The target was the autophagy-related protein from Tupanvirus.

Target sequence: MNKNKLTLGEKCIQIYPNKIPIIVNLKNINVTNFNNKFLVENDIEMSYVLVIIRRKIRIAHNESLCMFIGNNLVDSPDLVSTFYSKYKNQNDGCLHITVCKQNIFGK

Starting minibinder sequence: NSVSLEVEGGVSRLEVNIGGLDLEFVLTKRGLRVIDKDIGMETSFAEPDGLSKEAVREILRRFYERNIKDKLSEEDAKEMEEALEALIESFN

Modelled complex:
């Protein structure tokens, strides 16, 4: 008998077909008890992910946040759903986003 | 079904198990988290300047219509709507 074993991303979409499952990894940001597993509405832009993260952590005025998928900087106004279609992780069915701090002055 | 609303220290926490949906809503001035406890995933909402009650109402209305209403019988939907209204009214 063959049993279908769904990935986390597949389970999320089966329950919430209008949402996008993402995993947010914080780089060089010290936050305890950060829940990194999110569902986002399928009609939001990538910039809103940073709004959410900015509200969960505290950053200095001379700092901003940036996002990467793998080694690629996210610098376009595209929807999360567009990035999910192109870049979802095949092993868990989720889009993995790395968020890191960037000093405004470069030093 | 079960519904539990607790308000303490600026945090409103609504736990519902209605029609097979097991959800937790955590509402503060900094944001709203909606946790699906069966899959361990959360939907988070925030505004750059914090949430107003009007923003919370619109966020929950949209979330409910897009993600909850169609999964429930008419009677369970009414119960969920009452629980969400209680959560909204607890926010200040």
């Amino acid at each position: 008998m063959n049993k279908n074993k769904l990935t986390l991303g597949e389970k999320c979409i089966q329950i919430y077909p209008n949402k996008i499952p993402i995993i947010v990894n914080l780089k060089n940001i010290n936050v305890t008890n950060f829940n990194n597993k999110f569902l986002v509405e399928n009609d939001i832009e990538m910039s809103y992910v940073l709004v959410i993260i900015r509200r969960k952590i505290r950053i200095a005025h001379n700092e901003s946040l940036c996002m990467f998928i793998g080694n690629n900087l996210v610098d376009s106004p595209d929807l999360v759903s567009t990035f999910y279609s192109k870049y979802k992780n095949q092993n868990d069915g989720c889009l993995h986003i790395t968020v890191c701090k960037q000093n405004i002055f470069g030093k | 079904n079960s519904v539990s609303l607790e308000v303490e220290g600026g945090v409103s926490r609504l736990e519902v198990n209605i029609g097979g949906l097991d959800l937790e809503f955590v509402l503060t001035k900094r944001g709203l988290r909606v946790i699906d406890k069966d899959i361990g995933m959360e939907t988070s909402f925030a505004e750059p300047d914090g949430l107003s009650k009007e923003a919370v109402r619109e966020i929950l209305r949209r979330f409910y219509e897009r993600n909850i209403k169609d999964k429930l019988s008419e009677e369970d939907a009414k119960e969920m709507e009452e629980a969400l209204e209680a959560l909204i009214e607890s926010f200040n």

All structures and binding outcomes described here were predicted by computation, and none was measured in an experiment.

The first mutant of the binder was p.Gly40Asp+p.Met41Leu+p.Glu42Lys+p.Glu47Asp, all in its fifth strand. Met41 had nestled among target Leu8, Cys12, Pro21 and Lys37 to Leu39, while Glu42 paired with that target strand and formed a salt bridge with target Lys56. Predicted affinity fell sharply, and the starting design remained the current lead. No reliable pose emerged, but the charge reversal near Lys56 and altered packing at binder position 41 were plausible causes.

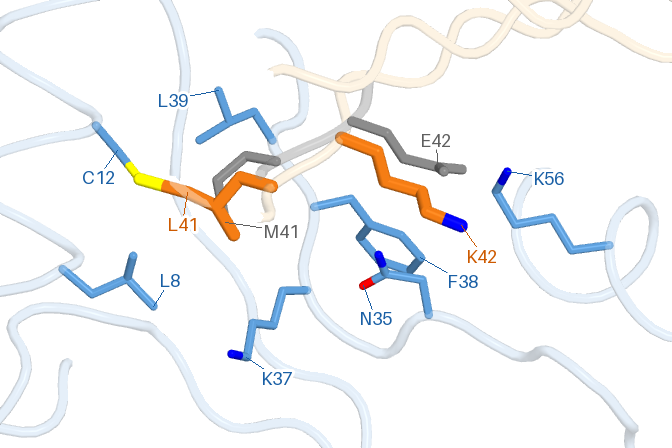
The changes p.Met41Leu+p.Glu42Lys, with old side chains in gray, new ones in orange and target residues, including Cys12, Phe38 and Lys56, in blue. Only one of the repeated predictions is pictured each time, with dashes for its possible hydrogen bonds; the text goes by what most predictions agree on, which may be fewer bonds.

In p.Phe45Thr+p.Lys71Arg, the strand residue Phe45 had grazed target Glu41 and Tyr48, and the helix residue Lys71 had hydrogen-bonded to the backbone of target Ile15. The modelled interaction got weaker. Arg71 lay against Ile15 without that bond, and Thr45 made no lasting contact, so either change could have been responsible.

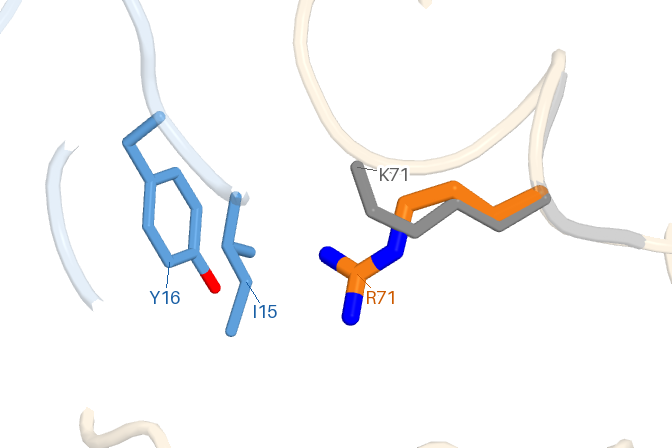
The change p.Lys71Arg beside target Ile15 and Tyr16, with the old binder overlaid on the new pose.

Next came p.Ile35Thr+p.Asp38Ser+p.Thr43Leu+p.Arg66Lys. Thr43, in the fifth strand, had hydrogen-bonded to target Lys19 and Leu39, and Arg66 had engaged target Glu41 and Asn42; the other two had no stable contacts. This mutant was predicted to bind more tightly and became the current lead. Leu43 packed against target Tyr16, Lys19 and Leu39, and binder Ser44 gained backbone pairing with Leu39. Nonpolar packing may have outweighed the lost polar contacts, although no change was tested alone.

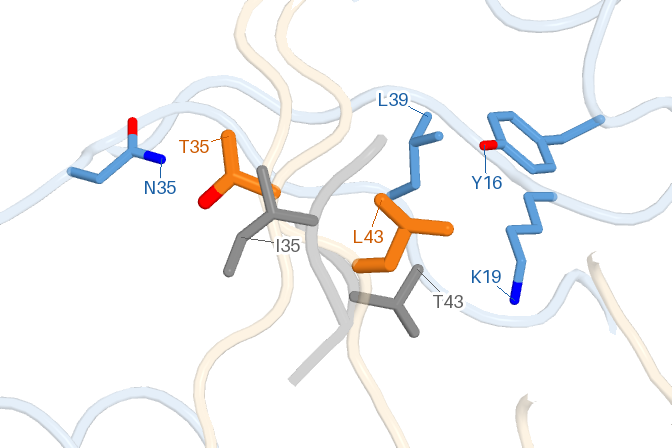
The changes p.Ile35Thr+p.Thr43Leu with target Tyr16, Lys19, Asn35 and Leu39.

The pair p.Thr35His+p.Met41Trp altered a noncontacting fourth-strand residue and the methionine lodged between target Cys12, Pro21 and Phe38. It was expected to hurt binding badly. His35 found no partner, whereas Trp41 reached additional target residues, including Ile22, Ile23 and Cys94. Despite touching more, the rigid indole may have fitted less comfortably than flexible methionine.

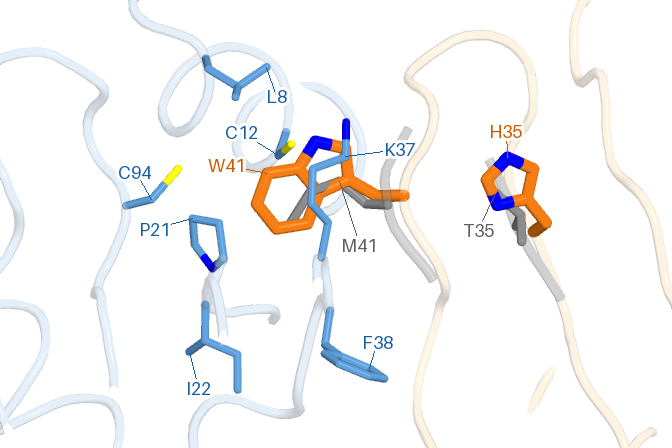
The changes p.Thr35His+p.Met41Trp with target Cys12, Pro21, Ile22, Phe38 and Cys94.

Before p.Ile39Asp+p.Glu42Ile+p.Ser44Leu+p.Glu47Asp, the binder's loop residue Ile39 had covered target Lys11, Cys12 and Tyr16. Ser44 had bonded to target Leu39, and Glu42 and Glu47 had formed salt bridges with target Lys56 and Arg55, respectively. Predicted affinity decreased greatly. Ile42 preserved the backbone pairing, but both bridges vanished and Asp39 gave up the isoleucine's contacts for target Leu8 and Lys37. Lost charge pairing and poorer nonpolar coverage probably combined.

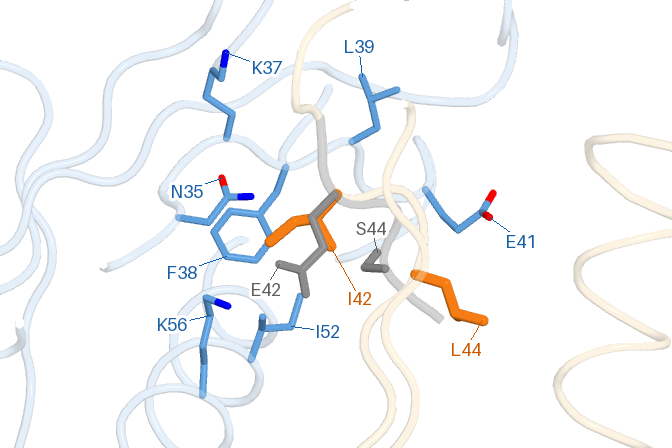
The changes p.Glu42Ile+p.Ser44Leu near target Asn35, Phe38, Leu39 and Lys56.

The mutant p.Arg30Glu+p.Met41Asp+p.Glu42Lys+p.Glu47Tyr replaced a loop arginine near target Arg58, the packed methionine and the same two bridging glutamates. It was predicted to bind far more weakly and could not be placed with confidence. A carboxylate would likely be costly in the methionine's largely nonpolar site, as would a lysine facing target Lys56.

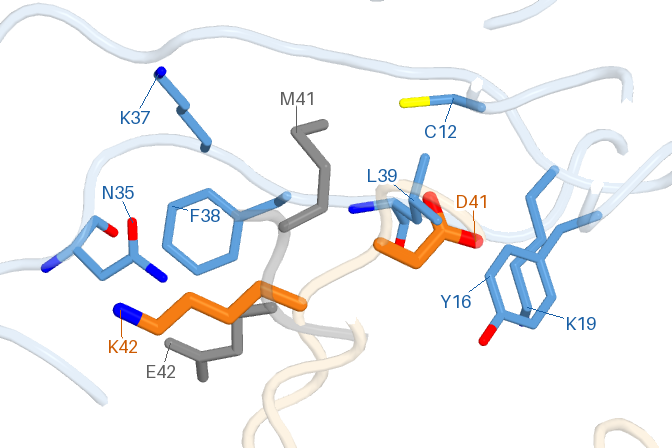
The changes p.Met41Asp+p.Glu42Lys overlaid on the earlier pose, with target Cys12, Lys37, Phe38 and Leu39.

With p.Asp36Glu+p.Ser44Met, the residues replaced had hydrogen-bonded to target Tyr16 and Leu39, respectively. Predicted affinity was essentially unchanged, and the current lead stayed. Glu36 kept the bond to Tyr16, and Met44 reached target Phe38, Val40, Val49 and Ile52. Binder Ile39 lost its contact with Tyr16, perhaps offsetting the extra packing.

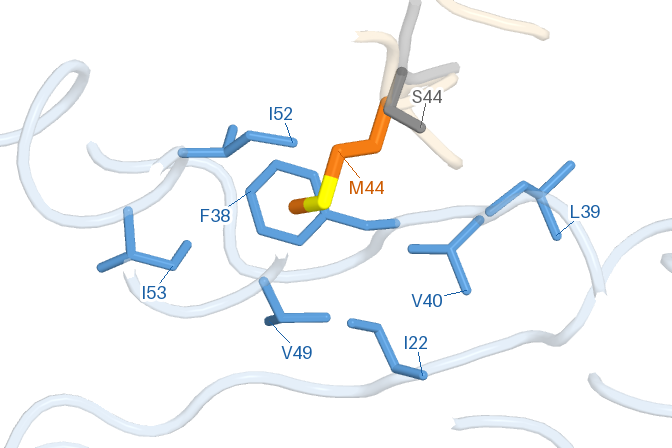
The change p.Ser44Met among target Phe38, Val40, Val49 and Ile52.

In p.Ser44Leu+p.Pro48Val, the serine bonded to the backbone of target Leu39 was replaced along with a loop proline that had no regular partner. The modelled interaction got stronger, and both changes were carried forward. Neither new residue held a steady contact, although binder Ile39 gained target Leu8 and binder Glu42 gained target Asn35. The contacts did not clearly explain the improvement.

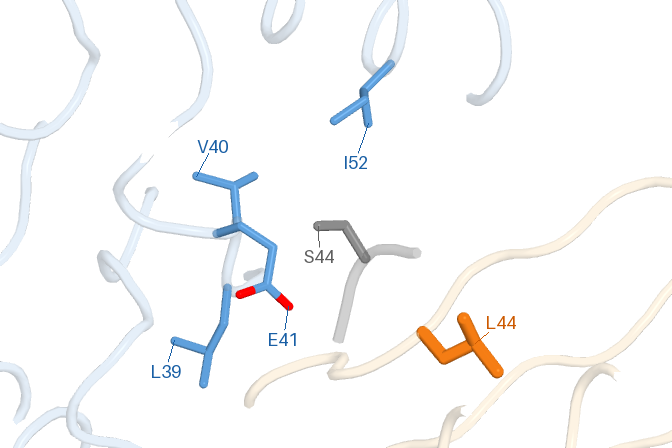
The change p.Ser44Leu with target Leu39, Val40, Glu41 and Ile52.

The next mutant was p.Met41Gln+p.Phe45Leu+p.Asn67Ala+p.Lys71Leu. Met41 had occupied its usual site, Phe45 now rested on target Arg55 and Lys56, Asn67 brushed target Tyr16 and Lys19, and Lys71 held target Ile15 and Tyr16. Predicted binding was much weaker, with no dependable pose. A polar amide in the methionine's site may have compounded losses on either side.

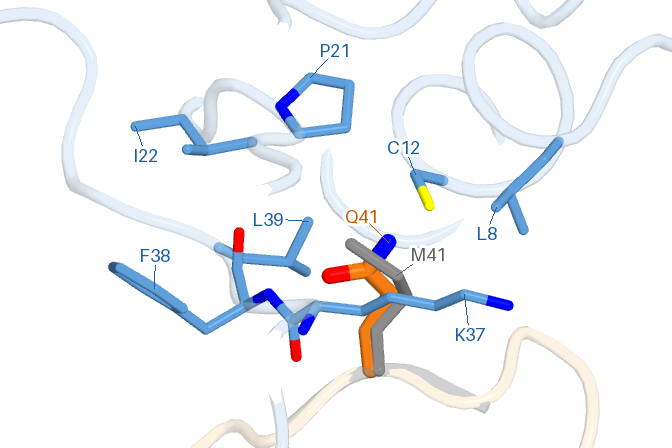
The change p.Met41Gln among target Leu8, Cys12, Pro21 and Phe38.

For p.Glu42Arg+p.Leu43Ser+p.Phe45Ala+p.Lys66Glu, the old Glu42 and Lys66 had formed salt bridges with target Lys56 and Glu41. Leu43 had touched target Tyr16 and Leu39, and Phe45 target Arg55 and Lys56. Predicted affinity dropped steeply. Arg42 retained the backbone pairing, but both bridges disappeared and the smaller Ser43 and Ala45 touched little, suggesting that strand pairing needed side-chain support.

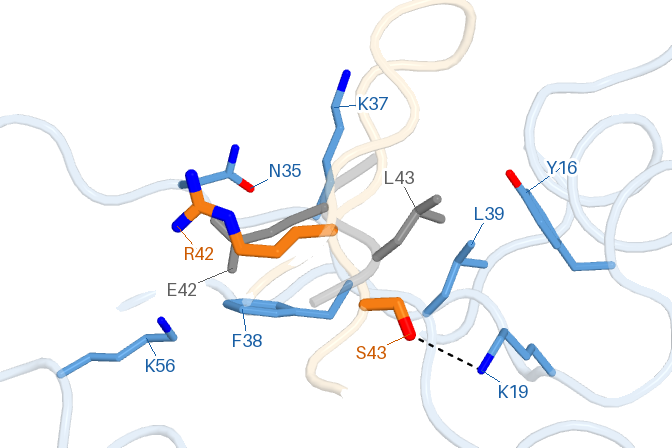
The changes p.Glu42Arg+p.Leu43Ser with target Tyr16, Asn35, Leu39 and Lys56.

Of the residues replaced in p.Asn1Ser+p.Gly31Glu+p.Leu43Ile+p.Lys53Arg, only Leu43 had consistently touched the target, at Tyr16 and Leu39. Predicted affinity increased, making this the current lead. Ile43 kept both contacts, and Glu31, in the fourth strand, formed a salt bridge with target Arg58. The added charge pair and isoleucine's preference for strands could each have contributed.

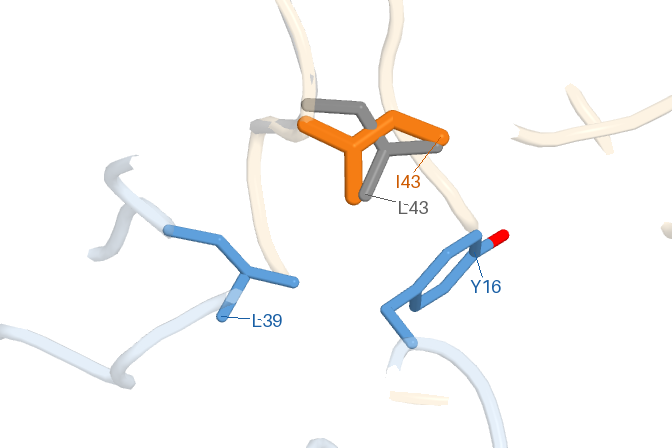
The change p.Leu43Ile beside target Tyr16 and Leu39.

Then came p.Gly40Asp+p.Ile43Pro+p.Glu47Asp+p.Arg62Lys. Gly40 had skimmed target Lys37, Ile43 had met target Tyr16 and Leu39, Glu47 had bridged to target Arg55, and Arg62 had no partner. The modelled interaction stayed about as strong, and the changes were not kept. Pro43 packed against target Tyr16 and Lys19, while a new salt bridge from Asp40 to Lys37 may have balanced the one lost at Arg55.

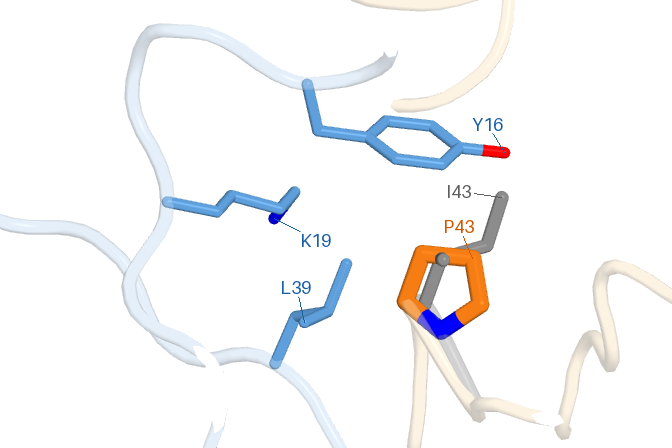
The change p.Ile43Pro beside target Tyr16, Lys19 and Leu39.

The changes p.Glu31Trp+p.Ile43Tyr put aromatic rings in place of the glutamate paired with target Arg58 and the isoleucine on target Tyr16 and Leu39. They were expected to hurt binding severely. Trp31 lost the bridge, and Tyr43 added target Lys19 while other binder contacts slipped. The missing charge, crowding by tyrosine or both could explain this.

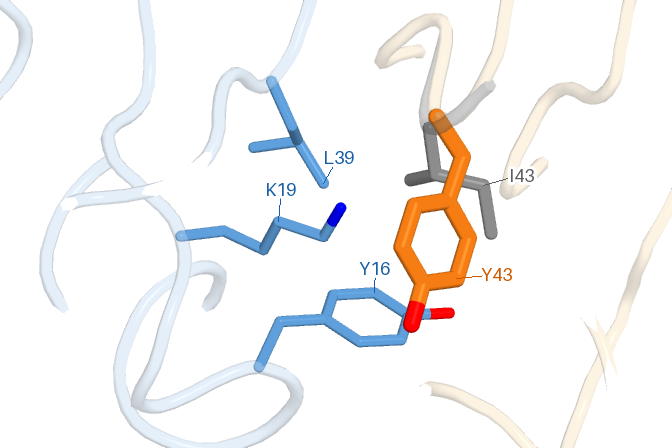
The change p.Ile43Tyr with target Tyr16, Lys19 and Leu39.

In p.Leu23Phe+p.Glu31Ala+p.Ile39Ser+p.Glu42Lys, Leu23 had lightly touched target Tyr16, the glutamates had paired with target Arg58 and Lys56, and Ile39 had covered target Leu8, Lys11, Cys12 and Tyr16. The modelled interaction got much weaker. Both bridges were gone, Ser39 scarcely reached the target, and Lys42 sat close to Lys56. Repulsion probably added to the loss of packing.

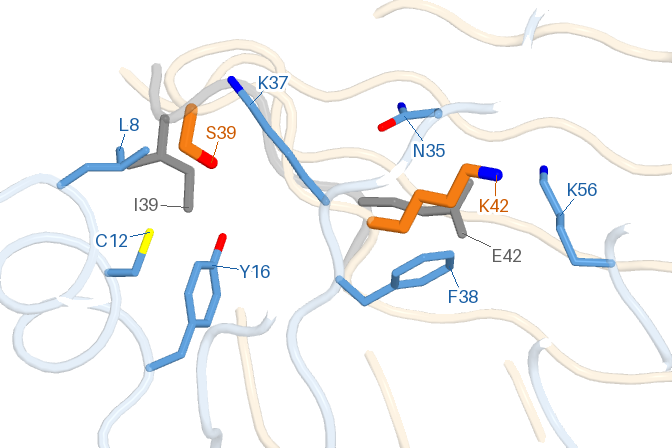
The changes p.Ile39Ser+p.Glu42Lys with target Leu8, Cys12, Phe38 and Lys56.

Before p.Arg30Glu+p.Asp36Glu, Arg30 had leaned on target Arg58 despite their like charges, and Asp36 had hydrogen-bonded to target Tyr16. The mutant was predicted to bind more weakly. Glu36 kept its bond, but Glu30 found no partner and binder Glu31 lost its bridge to Arg58. Since Glu36 had appeared earlier in a neutral mutant, the loop change seemed the likelier cause.

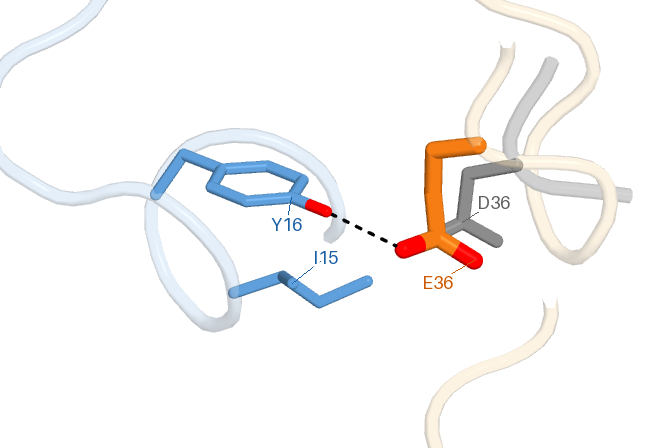
The change p.Asp36Glu beside target Ile15 and Tyr16.

The mutant p.Thr28Asp+p.Ile39Asn+p.Phe45Tyr+p.Glu47Asp altered a noncontacting loop threonine, the isoleucine on target Leu8, Lys11, Cys12 and Tyr16, and two strand residues touching target Arg55. A large decrease in predicted affinity followed. Asp47 kept the salt bridge, Tyr45 touched only target Lys56, and Asn39 made just glancing contacts. Lost nonpolar coverage was again a likely contributor.

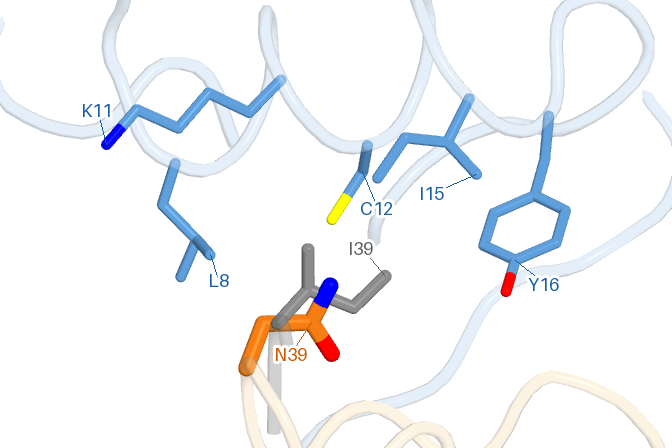
The change p.Ile39Asn with target Leu8, Lys11, Cys12 and Tyr16.

In p.Asp36Asn+p.Ile39Val+p.Phe45Leu+p.Glu47Arg, the first two old residues had shared target Tyr16 and the other two target Arg55. These changes were expected to hurt binding. Asn36 preserved the hydrogen bond, Val39 retained only target Leu8 and Cys12, and Leu45 and Arg47 left Arg55. Reduced packing and a positive charge near this basic target patch probably both mattered.

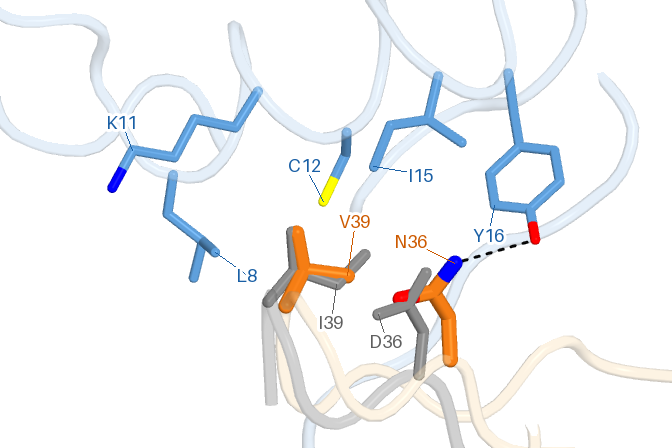
The changes p.Asp36Asn+p.Ile39Val near target Leu8, Cys12 and Tyr16.

With p.Thr35Tyr+p.Asp36Met+p.Ile39Phe+p.Asn67Met, the threonine had grazed target Asn35, and the other three residues had contacted target Tyr16. Predicted affinity fell greatly. The pose shifted, Phe39 touched target Ile15 instead of Tyr16, and Met36 lacked the aspartate's hydrogen bond. The added bulk may have displaced the binder, which also lost its bridge to target Arg58.

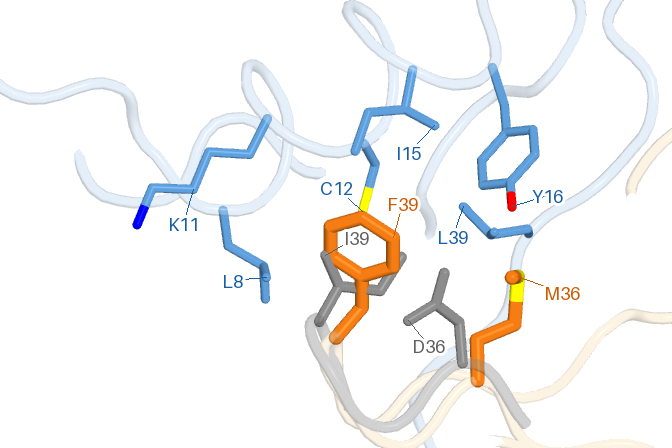
The changes p.Asp36Met+p.Ile39Phe near target Leu8, Cys12, Ile15 and Tyr16.

The mutant p.Val34Ile+p.Ile39Asp+p.Met41Trp+p.Arg53Lys changed two noncontacting residues and the isoleucine and methionine that had shared target Cys12. The modelled interaction got weaker. Asp39 touched target Leu8 and Lys37, and Trp41 extended to target Ile23 and Cys94. A poorer nonpolar fit was plausible, but the contacts did not explain why the loss was smaller than in earlier mutants carrying Asp39 or Trp41.

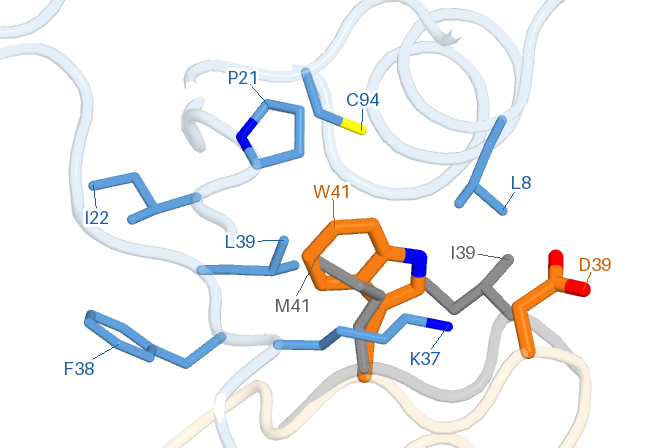
The changes p.Ile39Asp+p.Met41Trp with target Leu8, Pro21, Lys37, Phe38 and Cys94.

The best design overall was the one produced by p.Asn1Ser+p.Gly31Glu+p.Leu43Ile+p.Lys53Arg, which also inherited p.Ile35Thr+p.Asp38Ser+p.Ser44Leu+p.Pro48Val+p.Arg66Lys. It was predicted to bind far more tightly than the starting design, through a confidently modelled interface.

Final sequence: SSVSLEVEGGVSRLEVNIGGLDLEFVLTKRELRVTDKSIGMEILFAEVDGLSREAVREILRRFYEKNIKDKLSEEDAKEMEEALEALIESFN

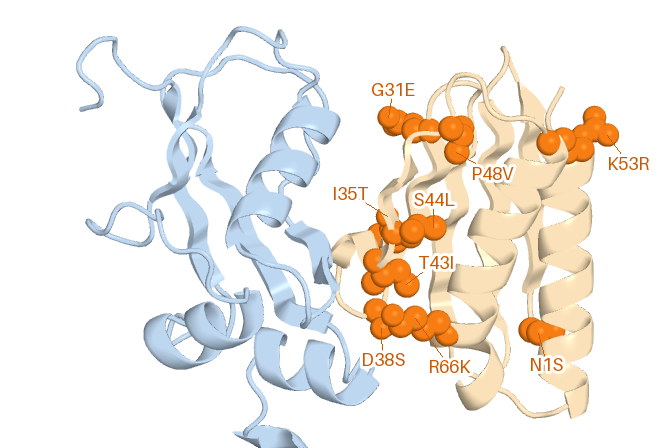
The whole final complex, with the target in pale blue, the binder in pale orange and side chains that differ from the start as orange spheres.

The predictions favored a binder strand paired with the backbone of target Lys37 and Leu39 and supported by medium-sized nonpolar side chains. On the binder, these were isoleucine at 39 against the target helix, methionine at 41 beside target Cys12, Pro21 and Phe38, and isoleucine or leucine at 43 against target Tyr16 and Leu39.

Around this core, they favored binder glutamates at 31, 42 and 47, facing target Arg58, Lys56 and Arg55, with binder Arg30 and Phe45 packed alongside. Binder Asp36 and Lys71 supplied hydrogen bonds to target Tyr16 and Ile15, and binder Lys66 paired with target Glu41.

Predicted binding was weaker in mutants with polar or bulky aromatic residues at binder positions 39 and 41, serine or tyrosine at 43, or positive charges at 42 and 47. Additional contacts alone did not assure a gain. Because every mutant combined several changes, these preferences remained inferences about the individual positions.